# Designing a minibinder for adenosylmethionine decarboxylase

The target is adenosylmethionine decarboxylase from Alphaproteobacteria.

Target sequence: MQTNASHGEWAGLHLLIDFWDADNTDSLELCSAALRAAAEACGSTLLDLSIRKYGELGGVSGVGLLAESHISIHTWSEYRRASCDVYVCGQCDPYMCVPVLKKLFNTDRMKLTEIKRMLEFKA

Starting binder sequence: QKPNLVTDLYEKVKKEKTLEKMIKIVVNELKKYFKDNDEKKKKAVKKLKRMIKKYAKEILKEASNDEIAATIVMIFVQVEDKLQ

The predicted pose of the binder on its target:
Amino acid sequence: MQTNASHGEWAGLHLLIDFWDADNTDSLELCSAALRAAAEACGSTLLDLSIRKYGELGGVSGVGLLAESHISIHTWSEYRRASCDVYVCGQCDPYMCVPVLKKLFNTDRMKLTEIKRMLEFKA
Amino acid sequence: QKPNLVTDLYEKVKKEKTLEKMIKIVVNELKKYFKDNDEKKKKAVKKLKRMIKKYAKEILKEASNDEIAATIVMIFVQVEDKLQ
Repeated sequence: MQTNASHGEWAGLHLLIDFWDADNTDSLELCSAALRAAAEACGSTLLDLSIRKYGELGGVSGVGLLAESHISIHTWSEYRRASCDVYVCGQCDPYMCVPVLKKLFNTDRMKLTEIKRMLEFKA
Repeated sequence: QKPNLVTDLYEKVKKEKTLEKMIKIVVNELKKYFKDNDEKKKKAVKKLKRMIKKYAKEILKEASNDEIAATIVMIFVQVEDKLQ
């Protein structure tokens, strides 16, 4: 959903996306490629990607710095779970990240929470 | 275990040793979404190749075979999603 205020102020849209019964949570290569593909899908510009796998059987943690804010991934491979967040502003559509991530994790067990950021301050 | 297109395609693509052969695999997979002589097929294939070429230039020099394969697969996913 567009979040710009009627006064010309712009707002960021923040999606918190959780996955259960997820595949590929232990793949550094696929998780990294998925963040790049998700950034492209939402119309953002990926400036830098920092991503690591913790141990051979551990999870993956990563943050993509976008010109428009950030995208992140954290997985728990033992539990087949992943948490992602996408925070973007401007002309980006963070909802376009969702199909890419769903295909990576191959699951319909997903929870999405939308948070509108930087709306007009009301004192 | 349920089928996983991403995992299955990744395993096929990473067995190839050249970018050209990797691209051929995902192009052939993409074509399955179209009827013969479909004008939209050529457009989709061109888009897939263009996106792969863009990202291959950005990561190819230092990327491992597995990283290149994963990149190609996830680009395919992005293009395939837009065929909905």

All structures and binding effects here are computed predictions, not measurements.

## The fourth helix and N-terminal region

Round 1. Will the replacement T71D, in the binder's fourth helix, let it engage the target more strongly?

Result: Yes, it is predicted to bind more strongly. Thr71 only grazes target Ala33, whereas Asp71 rests against it and forms a salt bridge with target Arg36. This charge pairing probably drives the gain, though other contacts shift too, with binder Lys2 now pairing with target Asp108. The variant becomes the template, the best design so far, on which later replacements are made and judged.

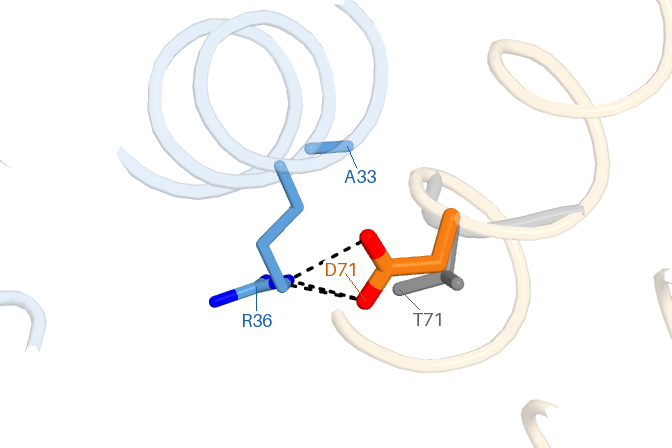
T71D beside target Ala33 and Arg36, with the old side chain gray, the new one orange and target residues blue. Each close-up shows one of several predicted models, with close polar atoms joined by dashes; the text counts only contacts that most of the models share.

Round 2. Say whether T7H, in the first helix, raises binding.

Result: It doesn't; predicted binding is flat. His7 loses the hydrogen bond that Thr7 makes to target Asn24. Binder Asn4 switches its own hydrogen bond from target Asp23 to Asn24, which may compensate. The template keeps Thr7.

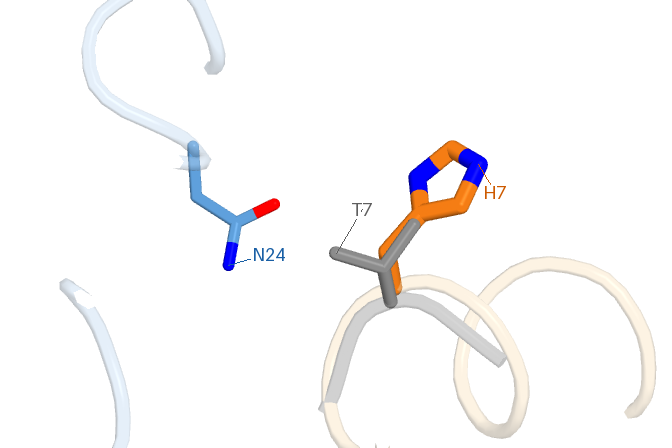
T7H beside target Asn24.

Round 3. Do P3N, V6I, E67G and Q78W together affect how the binder binds?

Result: They seem to: predicted binding weakens greatly, and none is kept. In the N-terminal loop, Asn3 lacks Pro3's backbone hydrogen bond to target Asn106. Nearby, Ile6 retains target Lys103 but loses Leu30 and Leu104. In the fourth helix, position 67 still only brushes target Glu29, and Trp78 trades target Ala37 for Ala41. A looser N-terminal grip is a plausible cause, but no replacement can be singled out.

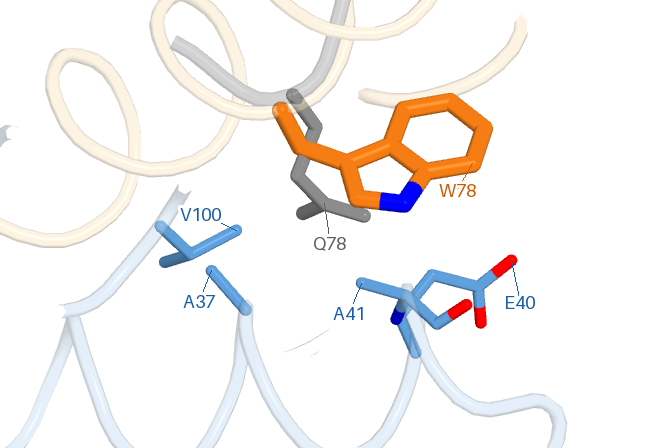
Q78W among target Ala37, Glu40, Ala41 and Val100.

Round 4. Will N4D, V6M, D71S and V77F let the binder engage the target more strongly?

Result: No, far less strongly in the prediction, so the template stands. Asp4 puts a negative charge beside target Asp23, although it hydrogen-bonds to target Asn24. Neutral Ser71 gives up the salt bridge to target Arg36. Met6 and the fourth helix's Phe77 keep their predecessors' partners, which makes the charge changes the likelier suspects.

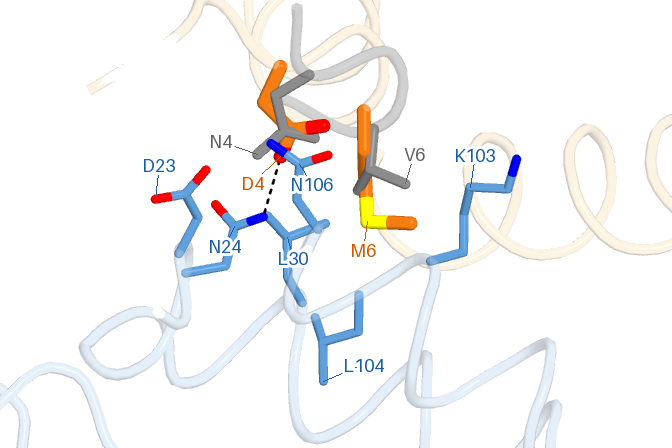
V6M and N4D with target Asp23, Asn24, Leu30, Lys103, Leu104 and Asn106.

Round 5. Say whether N4Y, in the N-terminal loop, raises binding.

Result: It doesn't; computed binding is flat. Tyr4 leaves target Asp23 and Asn106 to lie against target Lys103, making a backbone hydrogen bond there. Binder Lys2 and Pro3 lose their hold on target Asn106, and Lys2 its salt bridge, so the loop apparently has another workable arrangement. Asn4 stays.

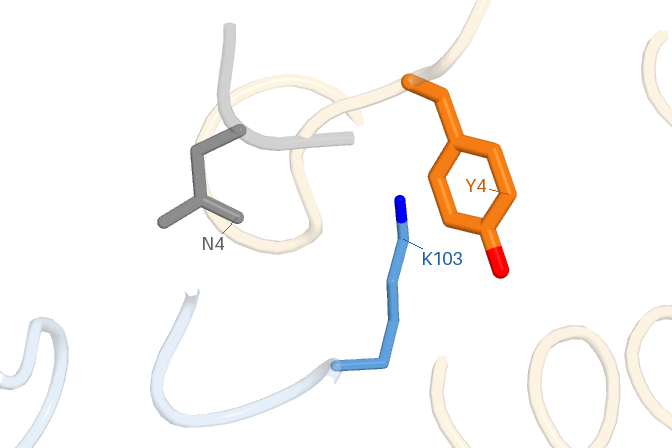
N4Y beside target Lys103, with the old binder laid onto the new pose.

## The surface from target Glu29 to Ala41

Round 6. Tell me whether I59Y and Q78L affect how the binder binds.

Result: They seem to: predicted binding improves, and both enter the template. In the third helix, Ile59 has no lasting target contact, but Tyr59 reaches target Arg36. In the fourth, Leu78 lies against target Glu40 and Ala41, where Gln78 meets Ala37 and Glu40. Binder Met51 also gains contact with Glu40, and binder Tyr55 hydrogen-bonds to the Arg36 backbone. Broader packing probably helps, though the credit cannot be divided.

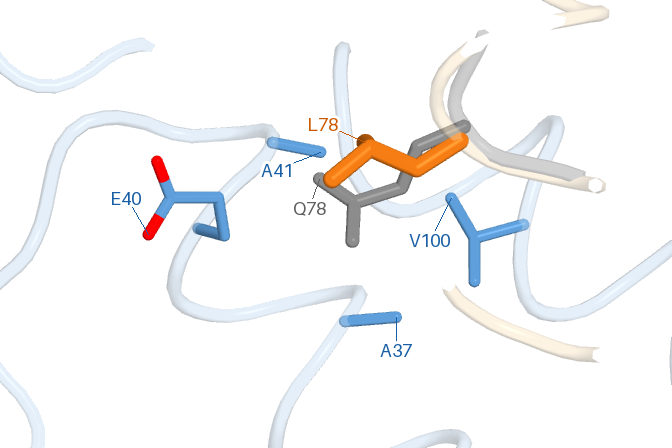
Q78L among target Ala37, Glu40, Ala41 and Val100.

Round 7. Will Y10F, Y33T, E67Q and K82L let the binder engage the target more strongly?

Result: Yes, modelled binding is stronger, and all are carried forward. Glu67 hardly meets target Glu29, while neutral Gln67 settles against it and hydrogen-bonds to its backbone. Phe10, in the first helix, still covers target Leu30. Position 33, in the second, makes no steady contact either way, and Leu82, in the fourth, just brushes target Met96. Removing an acid near Glu29 is the most visible explanation, but it is not tested alone.

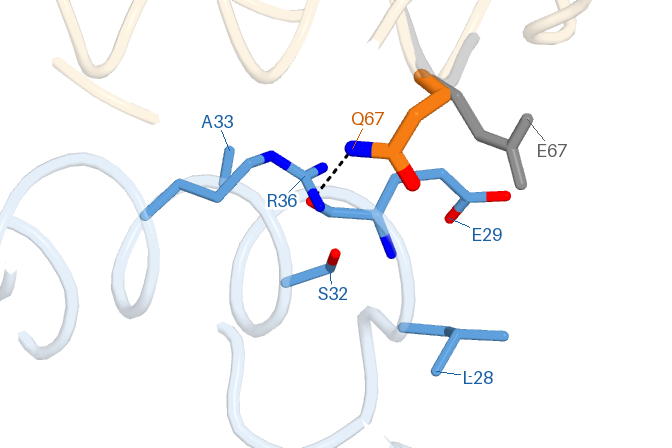
E67Q with target Leu28, Glu29, Ser32, Ala33 and Arg36.

## The N-terminal loop and the helical face

Round 8. Say whether combining P3H, N4D, V6A and L82D raises binding.

Result: It doesn't; it lowers predicted binding, and the set is dropped. His3 loses the backbone hydrogen bond to target Asn106, and Asp4 swaps a hydrogen bond to target Asp23 for a like-charge encounter. Small Ala6 gives up Val6's packing against target Leu30, Lys103 and Leu104, while Asp82 loses a faint touch on target Met96. Several of these losses may add together.

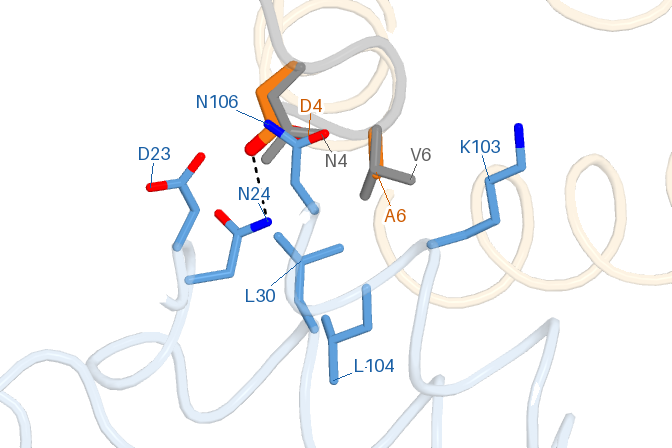
N4D and V6A with target Asp23, Asn24, Leu30, Lys103, Leu104 and Asn106.

Round 9. Do Q67E and D71T, in the fourth helix, affect how the binder binds?

Result: They seem to: predicted binding weakens sharply, and the binder can no longer be placed reliably. The template, which stays, uses Gln67 to bond to the backbone of target Glu29 and Asp71 to pair with target Arg36. Losing these plausibly hurts. Yet the starting design docks with Glu67 and Thr71, so the contacts do not fully explain so large a fall.

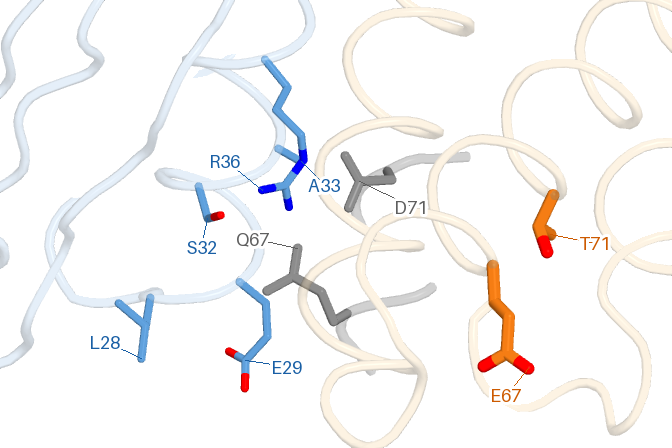
Q67E and D71T near target Glu29, Ala33 and Arg36, with the variant laid onto the earlier design's pose.

Round 10. Will F10Y, Y59F, A70Q and E80R let the binder engage the target more strongly?

Result: No, it is expected to bind far less strongly, and none is kept. With no dependable bound structure, only the template offers clues. There, Phe10 meets target Leu30, and Tyr59 meets target Arg36 and Leu46. In the fourth helix, Ala70 fits against target Glu29 and Leu30, and Glu80 pairs with target Lys103. Gln70 may crowd its site and Arg80 may repel the lysine, while the aromatic changes look milder.

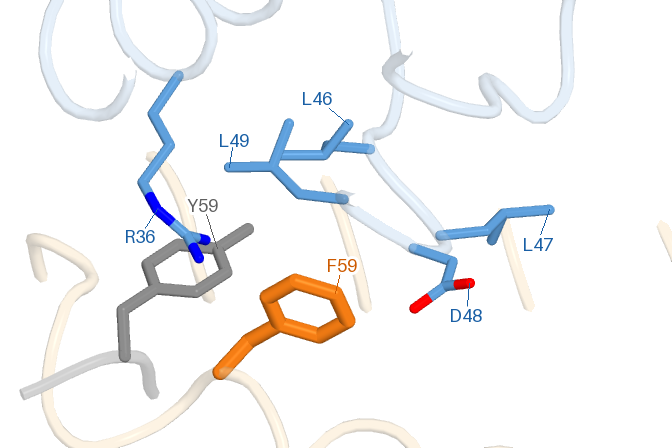
Y59F with target Arg36, Leu46, Leu47, Asp48 and Leu49.

Round 11. Say whether combining Y59Q, D66N, L78F and E80D raises binding.

Result: It doesn't; it greatly lowers computed binding and leaves the binder's placement uncertain. Gln59 removes the ring lying against target Arg36 and Leu46, and the shorter Asp80 may struggle to reach target Lys103. Phe78 adds bulk by target Glu40 and Ala41. Asn66, in the fourth helix, removes a like charge near target Glu29, but any benefit is hidden. The template is unchanged.

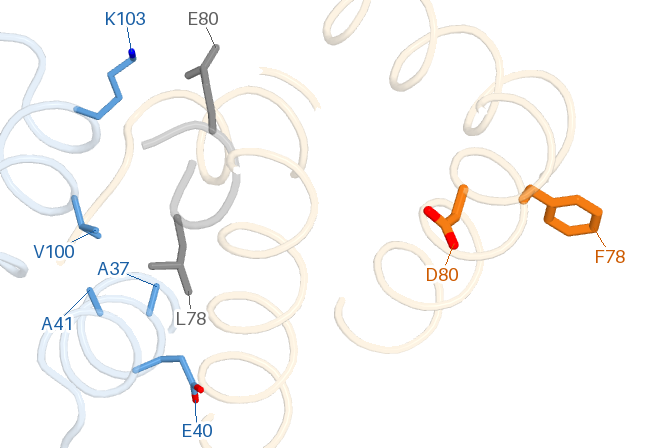
L78F and E80D near target Glu40, Ala41 and Lys103, with the variant laid onto the earlier design's pose.

Round 12. Tell me whether T7W, D66S, Q67F and M74L affect how the binder binds.

Result: They seem to: predicted binding weakens severely, with no trustworthy bound arrangement. In the template, Thr7 hydrogen-bonds to target Asn24, Asp66 and Gln67 meet target Glu29, and Met74, in the fourth helix, covers target Ala33 and Ala34. Large rings may suit the polar sites poorly, and branched leucine may fit worse than flexible methionine. None is kept.

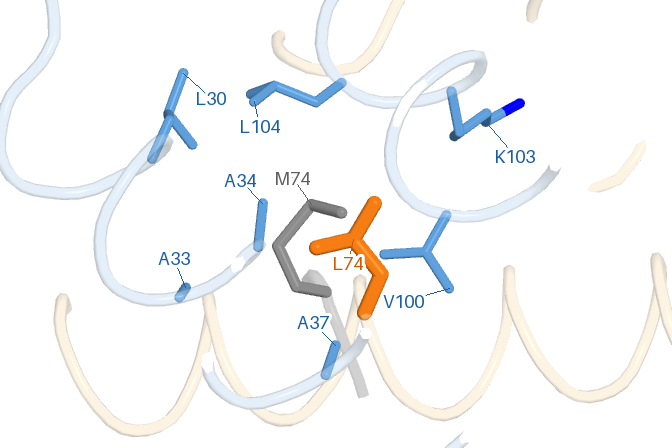
M74L among target Leu30, Ala33, Ala34, Ala37, Val100, Lys103 and Leu104.

Round 13. Will K2R and L78P let the binder engage the target more strongly?

Result: No, far less strongly by prediction, and no reliable complex emerges. Arg2 preserves the charge with which Lys2 pairs with target Asp108. Pro78 removes the leucine against target Glu40 and Ala41 and lacks the backbone NH that a helix needs. A distorted fourth helix is plausible, though Arg2 may also contribute. Both are dropped.

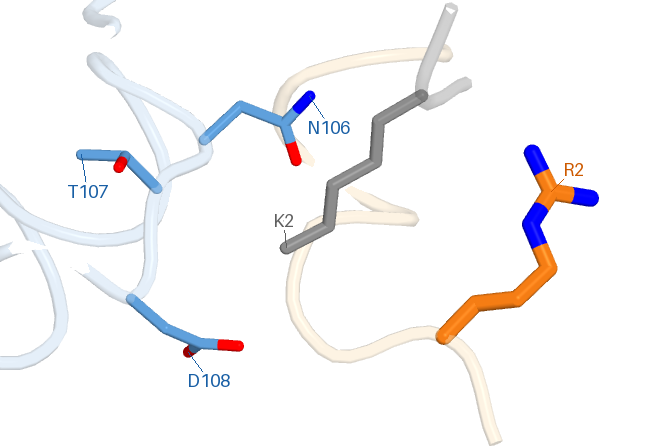
K2R by target Asn106, Thr107 and Asp108, with the variant laid onto the earlier design's pose.

## Around target Leu30, Asp108, Arg36 and Glu40

Round 14. Say whether F10H, in the first helix, raises binding.

Result: It doesn't; modelled binding is flat. His10 rests on target Leu30, as phenylalanine and tyrosine do, suggesting that a flat ring serves here even when polar. The template keeps Phe10.

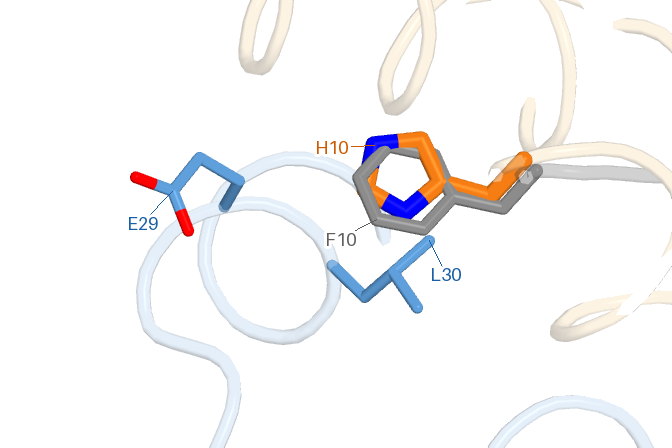
F10H beside target Glu29 and Leu30.

Round 15. Does K2L, in the N-terminal loop, affect how the binder binds?

Result: It seems to: predicted binding weakens greatly, and the binder's position becomes uncertain. Lys2 lies against target Asn106 and forms a salt bridge with target Asp108, which leucine cannot do. However, N4Y loses those contacts at no evident cost, so they do not fully explain the drop. Lys2 stays.

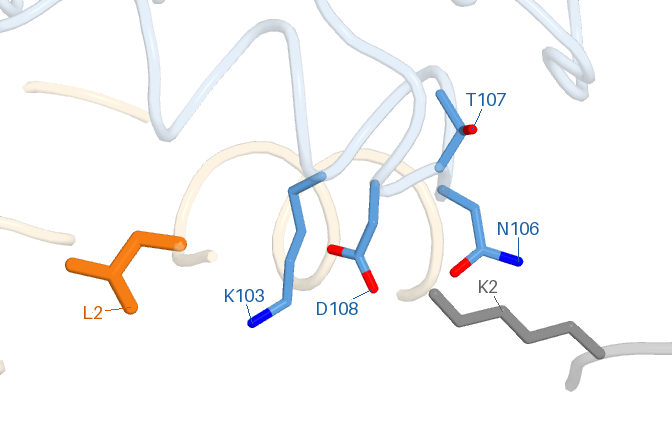
K2L near target Lys103, Asn106 and Asp108, with the variant laid onto the earlier design's pose.

Round 16. Will Q67D and D71R let the binder engage the target more strongly?

Result: No, it is predicted to bind less strongly, and neither is kept. Asp67 replaces a hydrogen bond to the backbone of target Glu29 with a nearby like charge. Arg71 still touches target Ala33 but sets a positive charge against target Arg36, ending the salt bridge. Binder Lys54 and Tyr55 also let go of target Glu40 and Arg36, respectively. Repulsion at either replaced position could account for the decline.

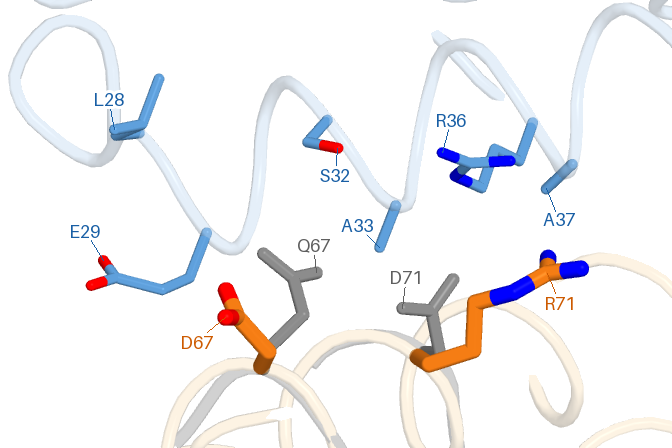
Q67D and D71R near target Glu29, Ser32, Ala33 and Arg36.

Round 17. Say whether L78Y, in the fourth helix, raises binding.

Result: It doesn't; predicted binding is flat. Tyr78 meets target Glu40 and Ala41 as leucine does, though binder Val6 slips off target Leu104. A ring apparently fits, so bulk at position 78 need not explain the earlier losses involving tryptophan or phenylalanine. Leu78 stays.

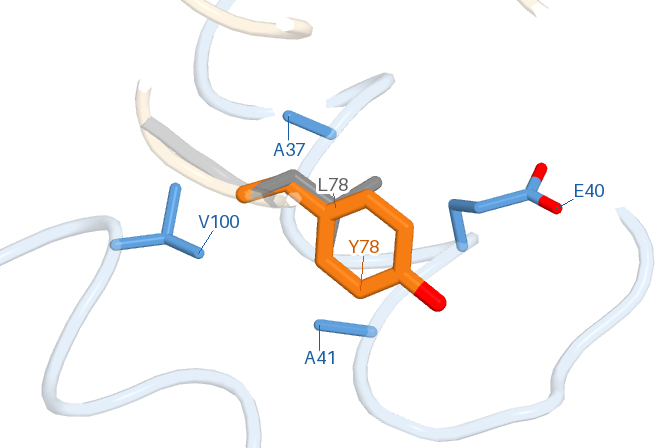
L78Y among target Ala37, Glu40, Ala41 and Val100.

## The whole interface

The best design is the template from round 7, carrying Y10F, Y33T, I59Y, E67Q, T71D, Q78L and K82L. It is predicted to bind far better than the starting design, with a confidently modelled interface.

Final binder sequence: QKPNLVTDLFEKVKKEKTLEKMIKIVVNELKKTFKDNDEKKKKAVKKLKRMIKKYAKEYLKEASNDQIAADIVMIFVLVEDLLQ

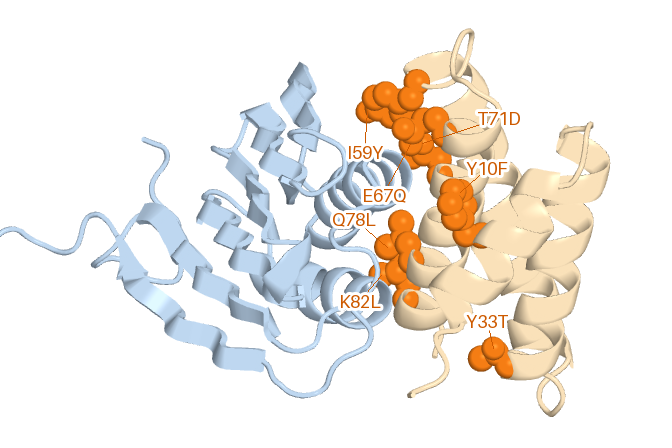
The final complex, with the target pale blue, the binder pale orange and side chains that differ from the start as orange spheres.

The predictions favor a fourth helix that complements the target's charges. The clearest case is binder Asp71 facing target Arg36, the only gain traced to a single replacement. Combined replacements also point to a neutral hydrogen-bonding side chain at binder position 67, by target Glu29, and glutamate at 80, opposite target Lys103.

For packing, the favored binder has Val6 against target Leu30 and Leu104, small Ala70 by target Leu30, flexible Met74 over target Ala33 and Ala34, and Tyr55 and Tyr59 against target Arg36, though none is tested alone. Binder position 10 accepts different rings, and 78 takes leucine or tyrosine. Near the binder's N-terminus, Tyr4 or His7 is tolerated, but Lys2 is best retained.

The predictions argue against leucine at binder position 2. Less directly, they disfavor acids at 4 and 67, positive charges at 71 and 80, a smaller side chain at 6, and proline within the fourth helix.